Engineer: The target is a DNA-binding Xre family transcriptional regulator from Actinomycetes, possibly just one domain of it: MVELDYVWHLREIMAERGMFSTAELRPLLAARGVDLSPSQVYRLVVDKPERLSLRTLMALLDILGCAMHDLIEPLPARTVGE

The starting design is this nanobody: QVQLQESGGGLVQAGGSLRLSCAASGRTDSIYIVGWFRQAPGTEREFVAAIGWSDGKTYYADSVKGRFTISIDKAKNTVYLQMNSLKPEDTAVYYCAALLEPWVDVGWNYWGQGTQVTVSS

The predicted pose of the binder on its target:
């Protein structure tokens, strides 16, 4: 029973920093010890991940210079009479 | 297959204004977004602003928000960067760049030659 959902803001945050491709993100992740394939980085950027390692999360926050709540925004699940 | 030509750079006093132009030619219908970057000597190239070629959505680096305005004239295939309230810290070579496809493992595809902006105190 999950009371909260979330919004994944990675694309918006990347865009505000002039990053519109995975080519810019992948080497920055690799420099922090997070080695993802081009396909994995693509899915991280375009999809809403259900699993995310804390290592990857910390690398993203460091790269983007943002707070965790900027990247993952908790959202109340709809609470219409269940 | 896209060529970009910057113009409008020059010397200006602090507090002044300049407007940069980026004229695109070739397969301009393939452009997704046009951006401006800048690079001062001894530093890495820095994002300044971008505009979506079709949707006109704008993006700005925090350092220029409120001072710079990016716009597009699609009839002329030209993107403008209006730079107001210029500071010596804005001194750099300004480059325009075009991106054809977002969110893939290929970055900005085409770059102009750059135009120098110098802001004196």

How does it sit?

Analyst: Both the structures and the effect of each swap come from prediction, not measurement. Numbering runs sequentially along each chain, with no antibody scheme.

The nanobody gathers around the target's F20, in a loop between helices. Binder residues I33 in CDR1, Y59 in CDR2, and L99, W103 and W108 in CDR3 all touch it. W103 also reaches target R11, M14, M19, V45 and V46. Binder V104 and D105 hydrogen-bond to target T22, D105 forms a salt bridge with target R26, and framework F47 rests against target R17 and G18.

Engineer: What happens with the binder swaps G52->I in CDR2 and V104->T in CDR3?

Analyst: The variant ranks better and becomes the template. Position 52 has no steady contact before or after. T104 keeps valine's backbone hydrogen bonds to target T22, with a similarly branched but more polar side chain. Binder Y59 gains contact with target E16, while D105 loses its hold on target A23 and keeps only a backbone bond to T22. These shifts don't clearly explain the gain or say which swap supplies it.

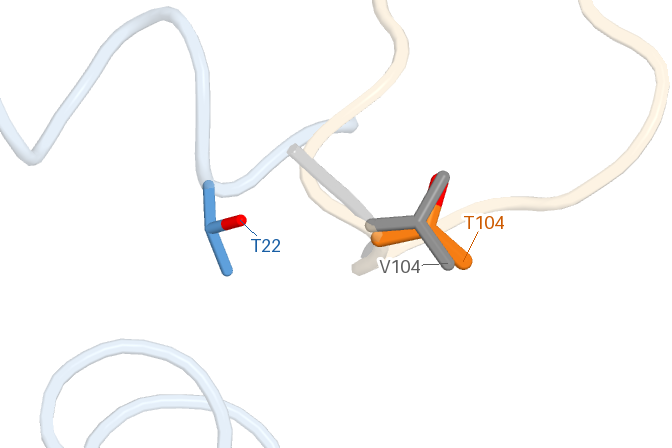
V104->T beside target T22, with the old side chain gray, the new one orange and target residues blue. Here and below, any dashes link polar atoms that lie close in one sampled model; the text follows the consensus of the predictions, so the two can differ.

Engineer: How about Y59->L with D105->T?

Analyst: That ranks far worse than the template. Y59 lies against target A15, E16 and F20, and D105 has its backbone bond to T22, but the variant has no reliable docked position. Leucine may be a poor substitute for the broad aromatic ring, or threonine's branching may disturb CDR3.

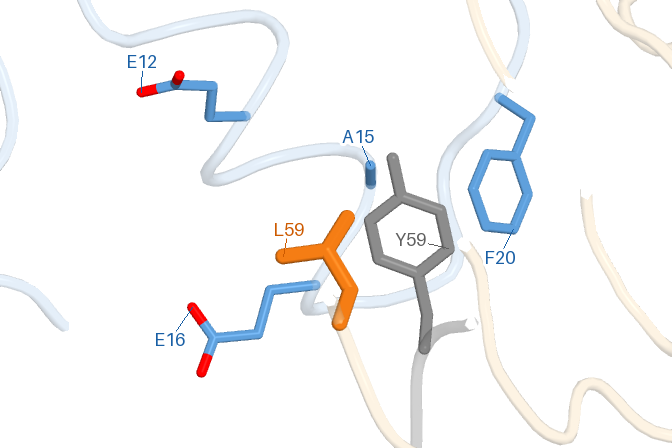
Y59->L with target E12, A15, E16 and F20.

Engineer: And the CDR3 neighbours, D105->N and V106->P?

Analyst: Together they rank worse. N105 loses aspartate's backbone bond to target T22 and only grazes S21, T22 and A23. P106, like valine, just brushes target S21 and A23. Removing the charge or stiffening the loop with proline could each account for the lost bond.

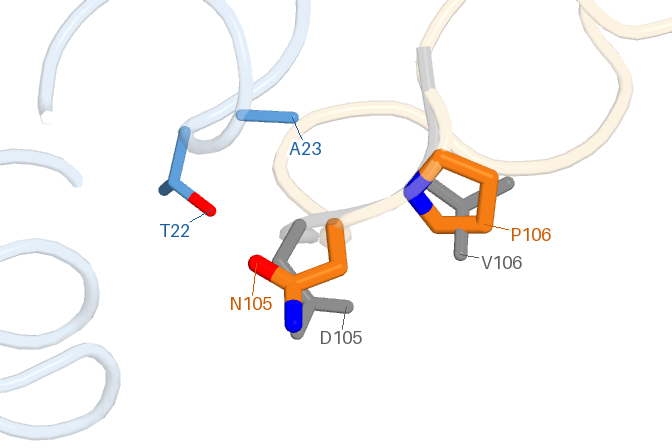
D105->N and V106->P near target T22 and A23.

Engineer: What do I33->T and L99->R do?

Analyst: The ranking is far worse. Both original side chains press against target F20, and without them the prediction cannot place the binder with confidence. A hydroxyl and a positive charge are plausibly poor company for a phenyl ring in a nonpolar pocket, though their effects can't be separated.

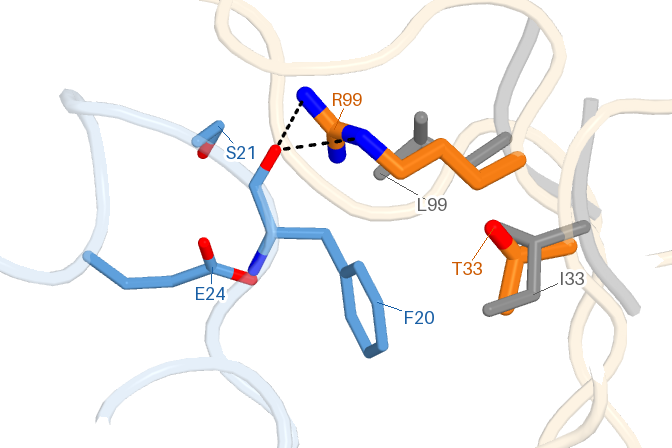
L99->R and I33->T with target F20, S21 and E24.

Engineer: Take S54->N in CDR2 and N109->Q in CDR3.

Analyst: This pair ranks better, so both swaps join the template. Neither position touches the target steadily, with the old residue or the new. Both stay polar and uncharged while growing a little, and the contacts offer no explanation for the improvement.

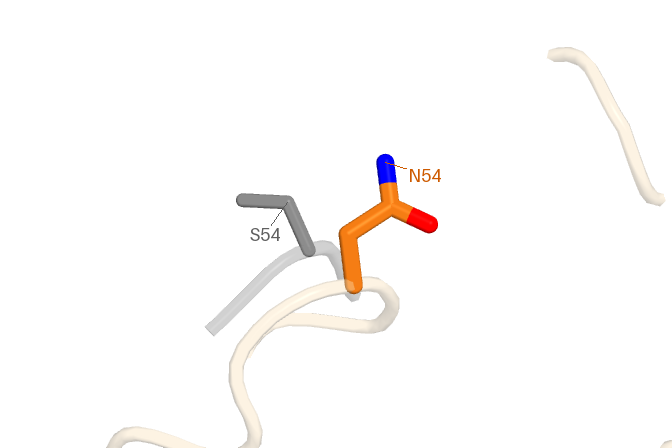
S54->N, with no target residue close enough to be drawn.

Engineer: Suppose L99->F is paired with D105->T.

Analyst: It ranks far worse than the new template. The modelled complex becomes too uncertain to show whether anything replaces L99's contact with target F20 or D105's bond to T22. Phenylalanine is nonpolar but may be too bulky here. D105->T also appears in an earlier variant that loses its placement, so it is equally suspect.

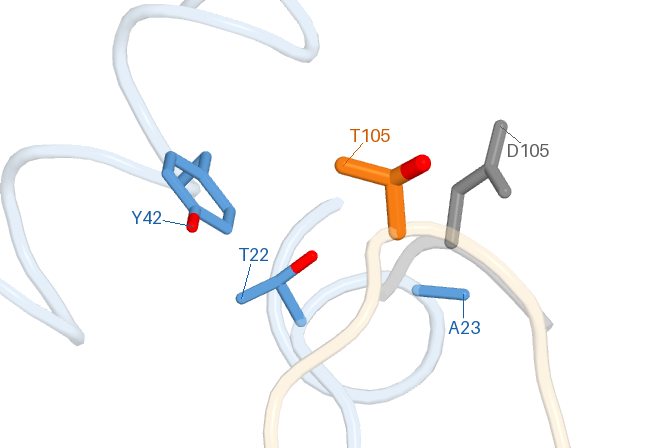
D105->T near target T22, A23 and Y42.

Engineer: What if L99->F comes with Y59->M?

Analyst: Far worse is the ranking here too. The template's Y59 covers target A15, E16 and F20, and L99 also meets F20, whereas this variant settles into no dependable arrangement. It shows that L99->F can be part of a large drop with D105 intact. Still, flexible methionine in place of tyrosine's flat ring could be responsible.

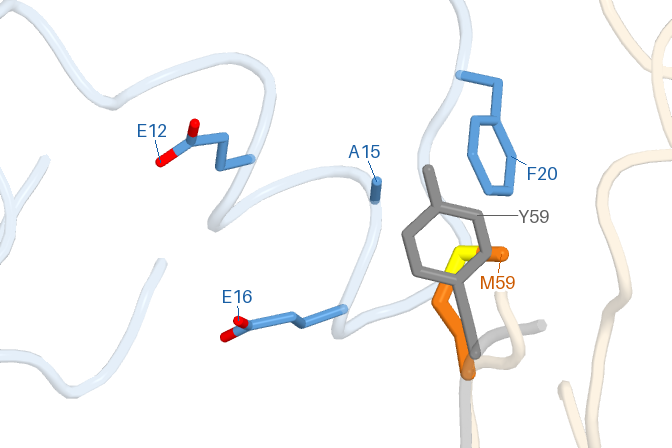
Y59->M with target E12, A15, E16 and F20.

Engineer: Where do D105->E and V106->T land?

Analyst: They rank worse. Glutamate keeps the charge and reaches farther, touching and hydrogen-bonding to target T22 in place of aspartate's backbone bond. T106 skims target S21 as valine does. Elsewhere, a salt bridge that the template has between binder K57 and target E12 disappears, which may contribute. Keeping an acid at 105 is not enough to preserve this variant's rank.

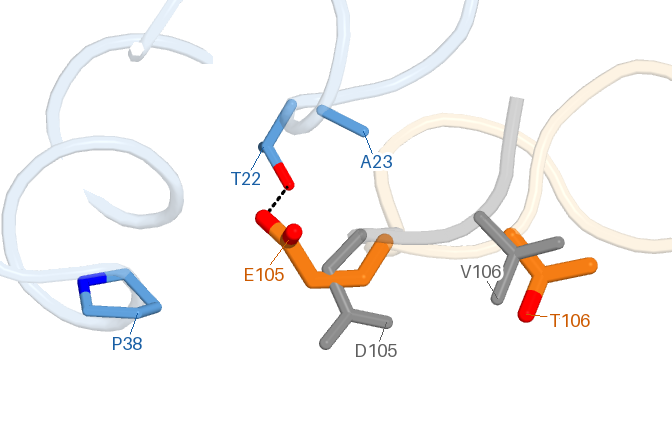
D105->E and V106->T near target T22, A23 and P38.

Engineer: What about Y59->F plus T104->H?

Analyst: The variant ranks far worse. F59 still meets target A15 and F20 but no longer E16, and the bridge from binder K57 to target E12 is lost. H104 retains the backbone bonds to target T22. Tyrosine's hydroxyl may suit that acidic stretch of helix, or histidine's ring may fit poorly where threonine sits.

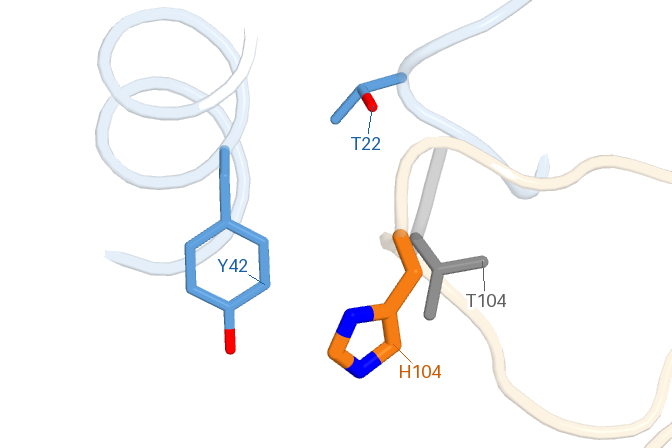
T104->H with target T22 and Y42.

Engineer: How do K57->N in CDR2 and W103->Y in CDR3 fare?

Analyst: They rank far worse. Short, neutral asparagine cannot make lysine's salt bridge with target E12 and finds no steady partner. Y103 keeps the backbone bond to target F20 and the contacts with R11, F20 and V45, but trades M14 and M19 for Y42 and V46. Binder D105 gains a salt bridge with target R26, without rescuing the variant. Tryptophan's larger ring may be needed to reach the methionines, although the lost lysine could matter as much.

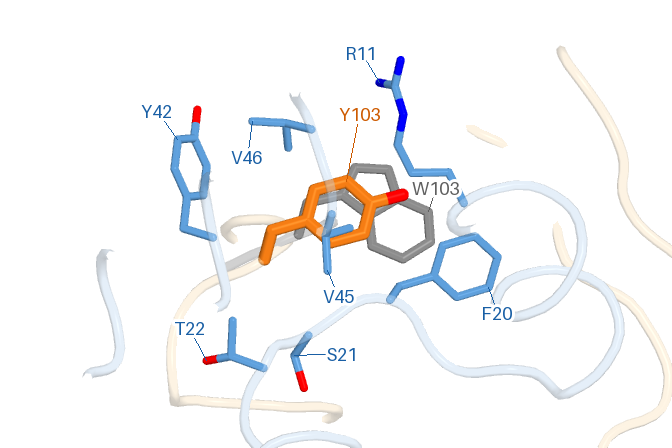
W103->Y among target R11, F20, S21, T22, Y42, V45 and V46.

Engineer: And P102->G together with D105->I?

Analyst: This one also ranks far worse. In the template, P102 only grazes target F20 and D105 bonds to T22, and the variant cannot be positioned reliably. Glycine may loosen a loop that proline holds in shape, while isoleucine puts a branched, nonpolar group where an acid sits.

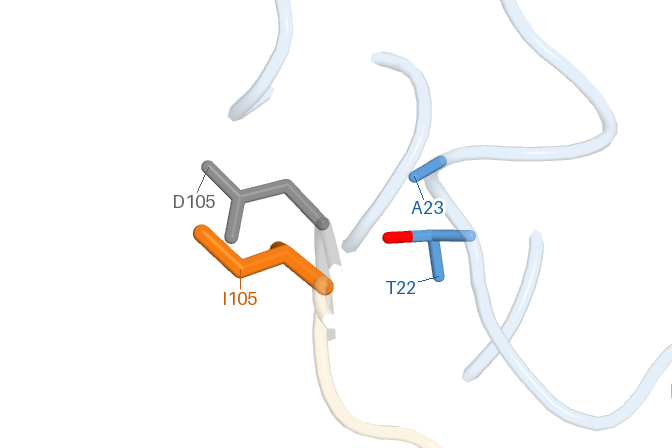
D105->I beside target T22 and A23.

Engineer: What comes of L99->E and T104->A?

Analyst: The result ranks far worse. E99 still touches target F20, A104 keeps the backbone bonds to T22, and binder W103 adds target Y42, while the K57 bridge to target E12 goes. A contact can survive with unsuitable chemistry: a carboxylate against a phenyl ring is probably costly to strip of water. Alanine may also support the loop less well than threonine.

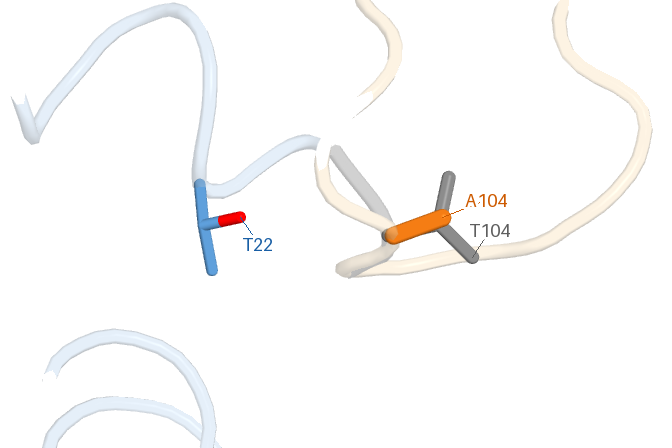
T104->A beside target T22.

Engineer: Consider W103->P and G107->E, both in CDR3.

Analyst: They rank far worse. W103 spans target R11, M14, M19, F20 and V45, G107 lightly touches S21, and with the swaps no credible docking emerges. Proline removes both the large ring and the backbone NH available for hydrogen bonding, which is a likely cause. Glutamate could also strain a loop that relies on glycine's freedom.

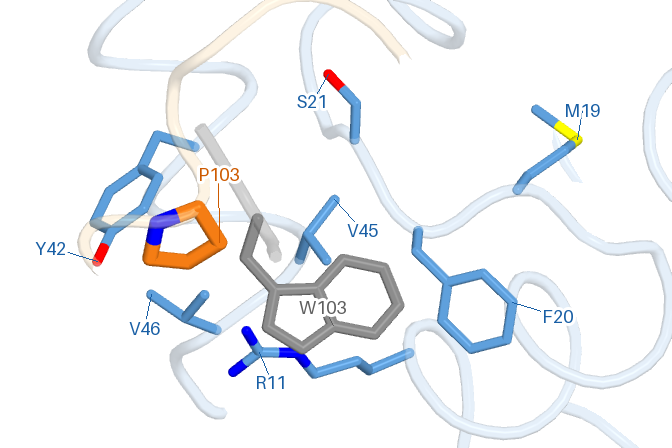
W103->P with target R11, M19, F20, S21, Y42, V45 and V46.

Engineer: How does T104->A do alongside D105->L?

Analyst: The combination ranks far worse. A104 again preserves the backbone bonds to target T22, but L105 gives up aspartate's bond to that residue and leans on target P38. The new nonpolar contact apparently doesn't make up for what is lost. Both variants containing A104 drop sharply, but neither isolates it.

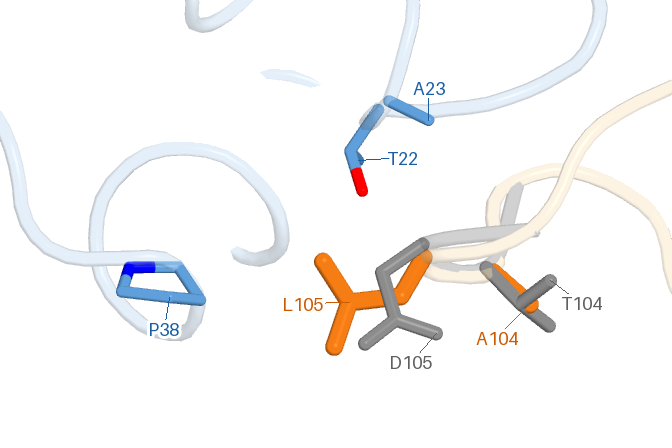
T104->A and D105->L with target T22, A23 and P38.

Engineer: What about I33->V in CDR1 with Q109->S in CDR3?

Analyst: This variant ranks better and takes over as the template. V33 still touches target F20, and position 109 still has no steady contact. Binder A50 and I52 now meet F20 too, and Y59 gains a hydrogen bond to target E12. Valine stays nonpolar while being one carbon smaller, which may let F20 settle closer to CDR2, though a contribution from S109 can't be excluded.

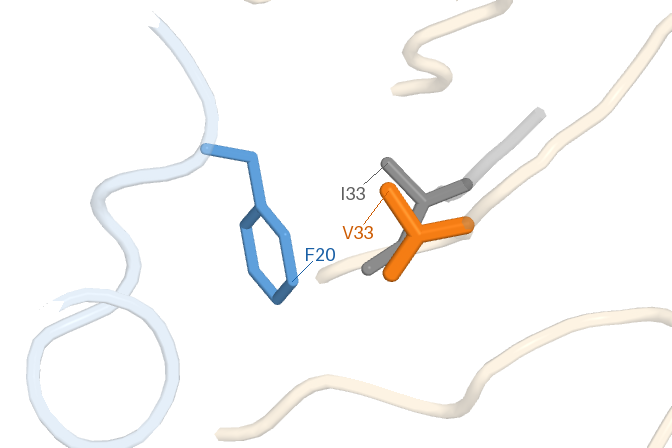
I33->V against target F20.

Engineer: And L99->V with V106->P?

Analyst: It ranks worse than the template. V99 keeps contact with target F20, and P106 brushes S21 much as valine does. But binder A50 loses F20, and T104 loses its backbone bonds to target T22 while picking up Y42. Both variants with P106 lose bonding to T22, so proline may distort the loop, although the shorter V99 could also shift the fit.

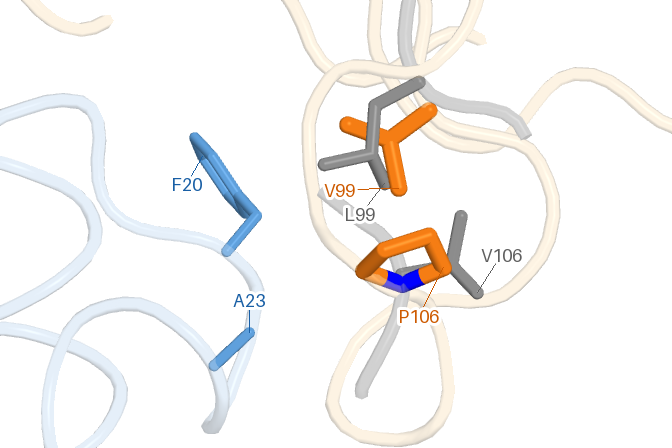
L99->V and V106->P with target F20 and A23.

Engineer: Which design is best overall?

Analyst: The template carrying I33->V, G52->I, S54->N, V104->T and N109->S, the last by way of glutamine. It ranks far better than the start, and its predicted interface is moderately confident. Its sequence is: QVQLQESGGGLVQAGGSLRLSCAASGRTDSIYVVGWFRQAPGTEREFVAAIIWNDGKTYYADSVKGRFTISIDKAKNTVYLQMNSLKPEDTAVYYCAALLEPWTDVGWSYWGQGTQVTVSS

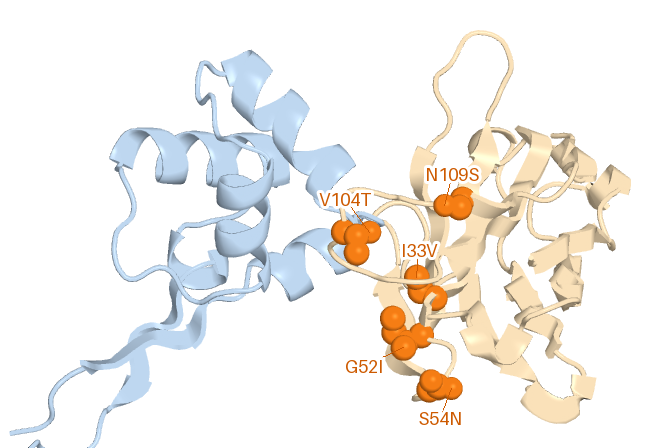
The whole final complex, with the target pale blue, the binder pale orange and side chains that differ from the start as orange spheres.

Engineer: So what does this target want from a binder?

Analyst: The predictions favor a close, largely nonpolar enclosure for target F20, formed by binder Y32, V33, A50, I52, Y59, L99, W103 and W108. That means compact aliphatic side chains at 33 and 52, leucine at 99, and tryptophan at 103 to reach the target's methionines and valines. Around it, they favor K57 and Y59 as polar partners for target E12, F47 against target R17 and G18, and a CDR3 whose backbone bonds to F20 and T22 through W103 and T104. Aspartate is the safest choice at 105, since every variant replacing it ranks worse, even though it has no steady contact in the final design.

They disfavor charge or extra bulk at 99, replacing Y59 or W103, and adding or removing proline in this stretch of CDR3. Because every swap comes with a partner, these are patterns across variants, and no single position's effect is established.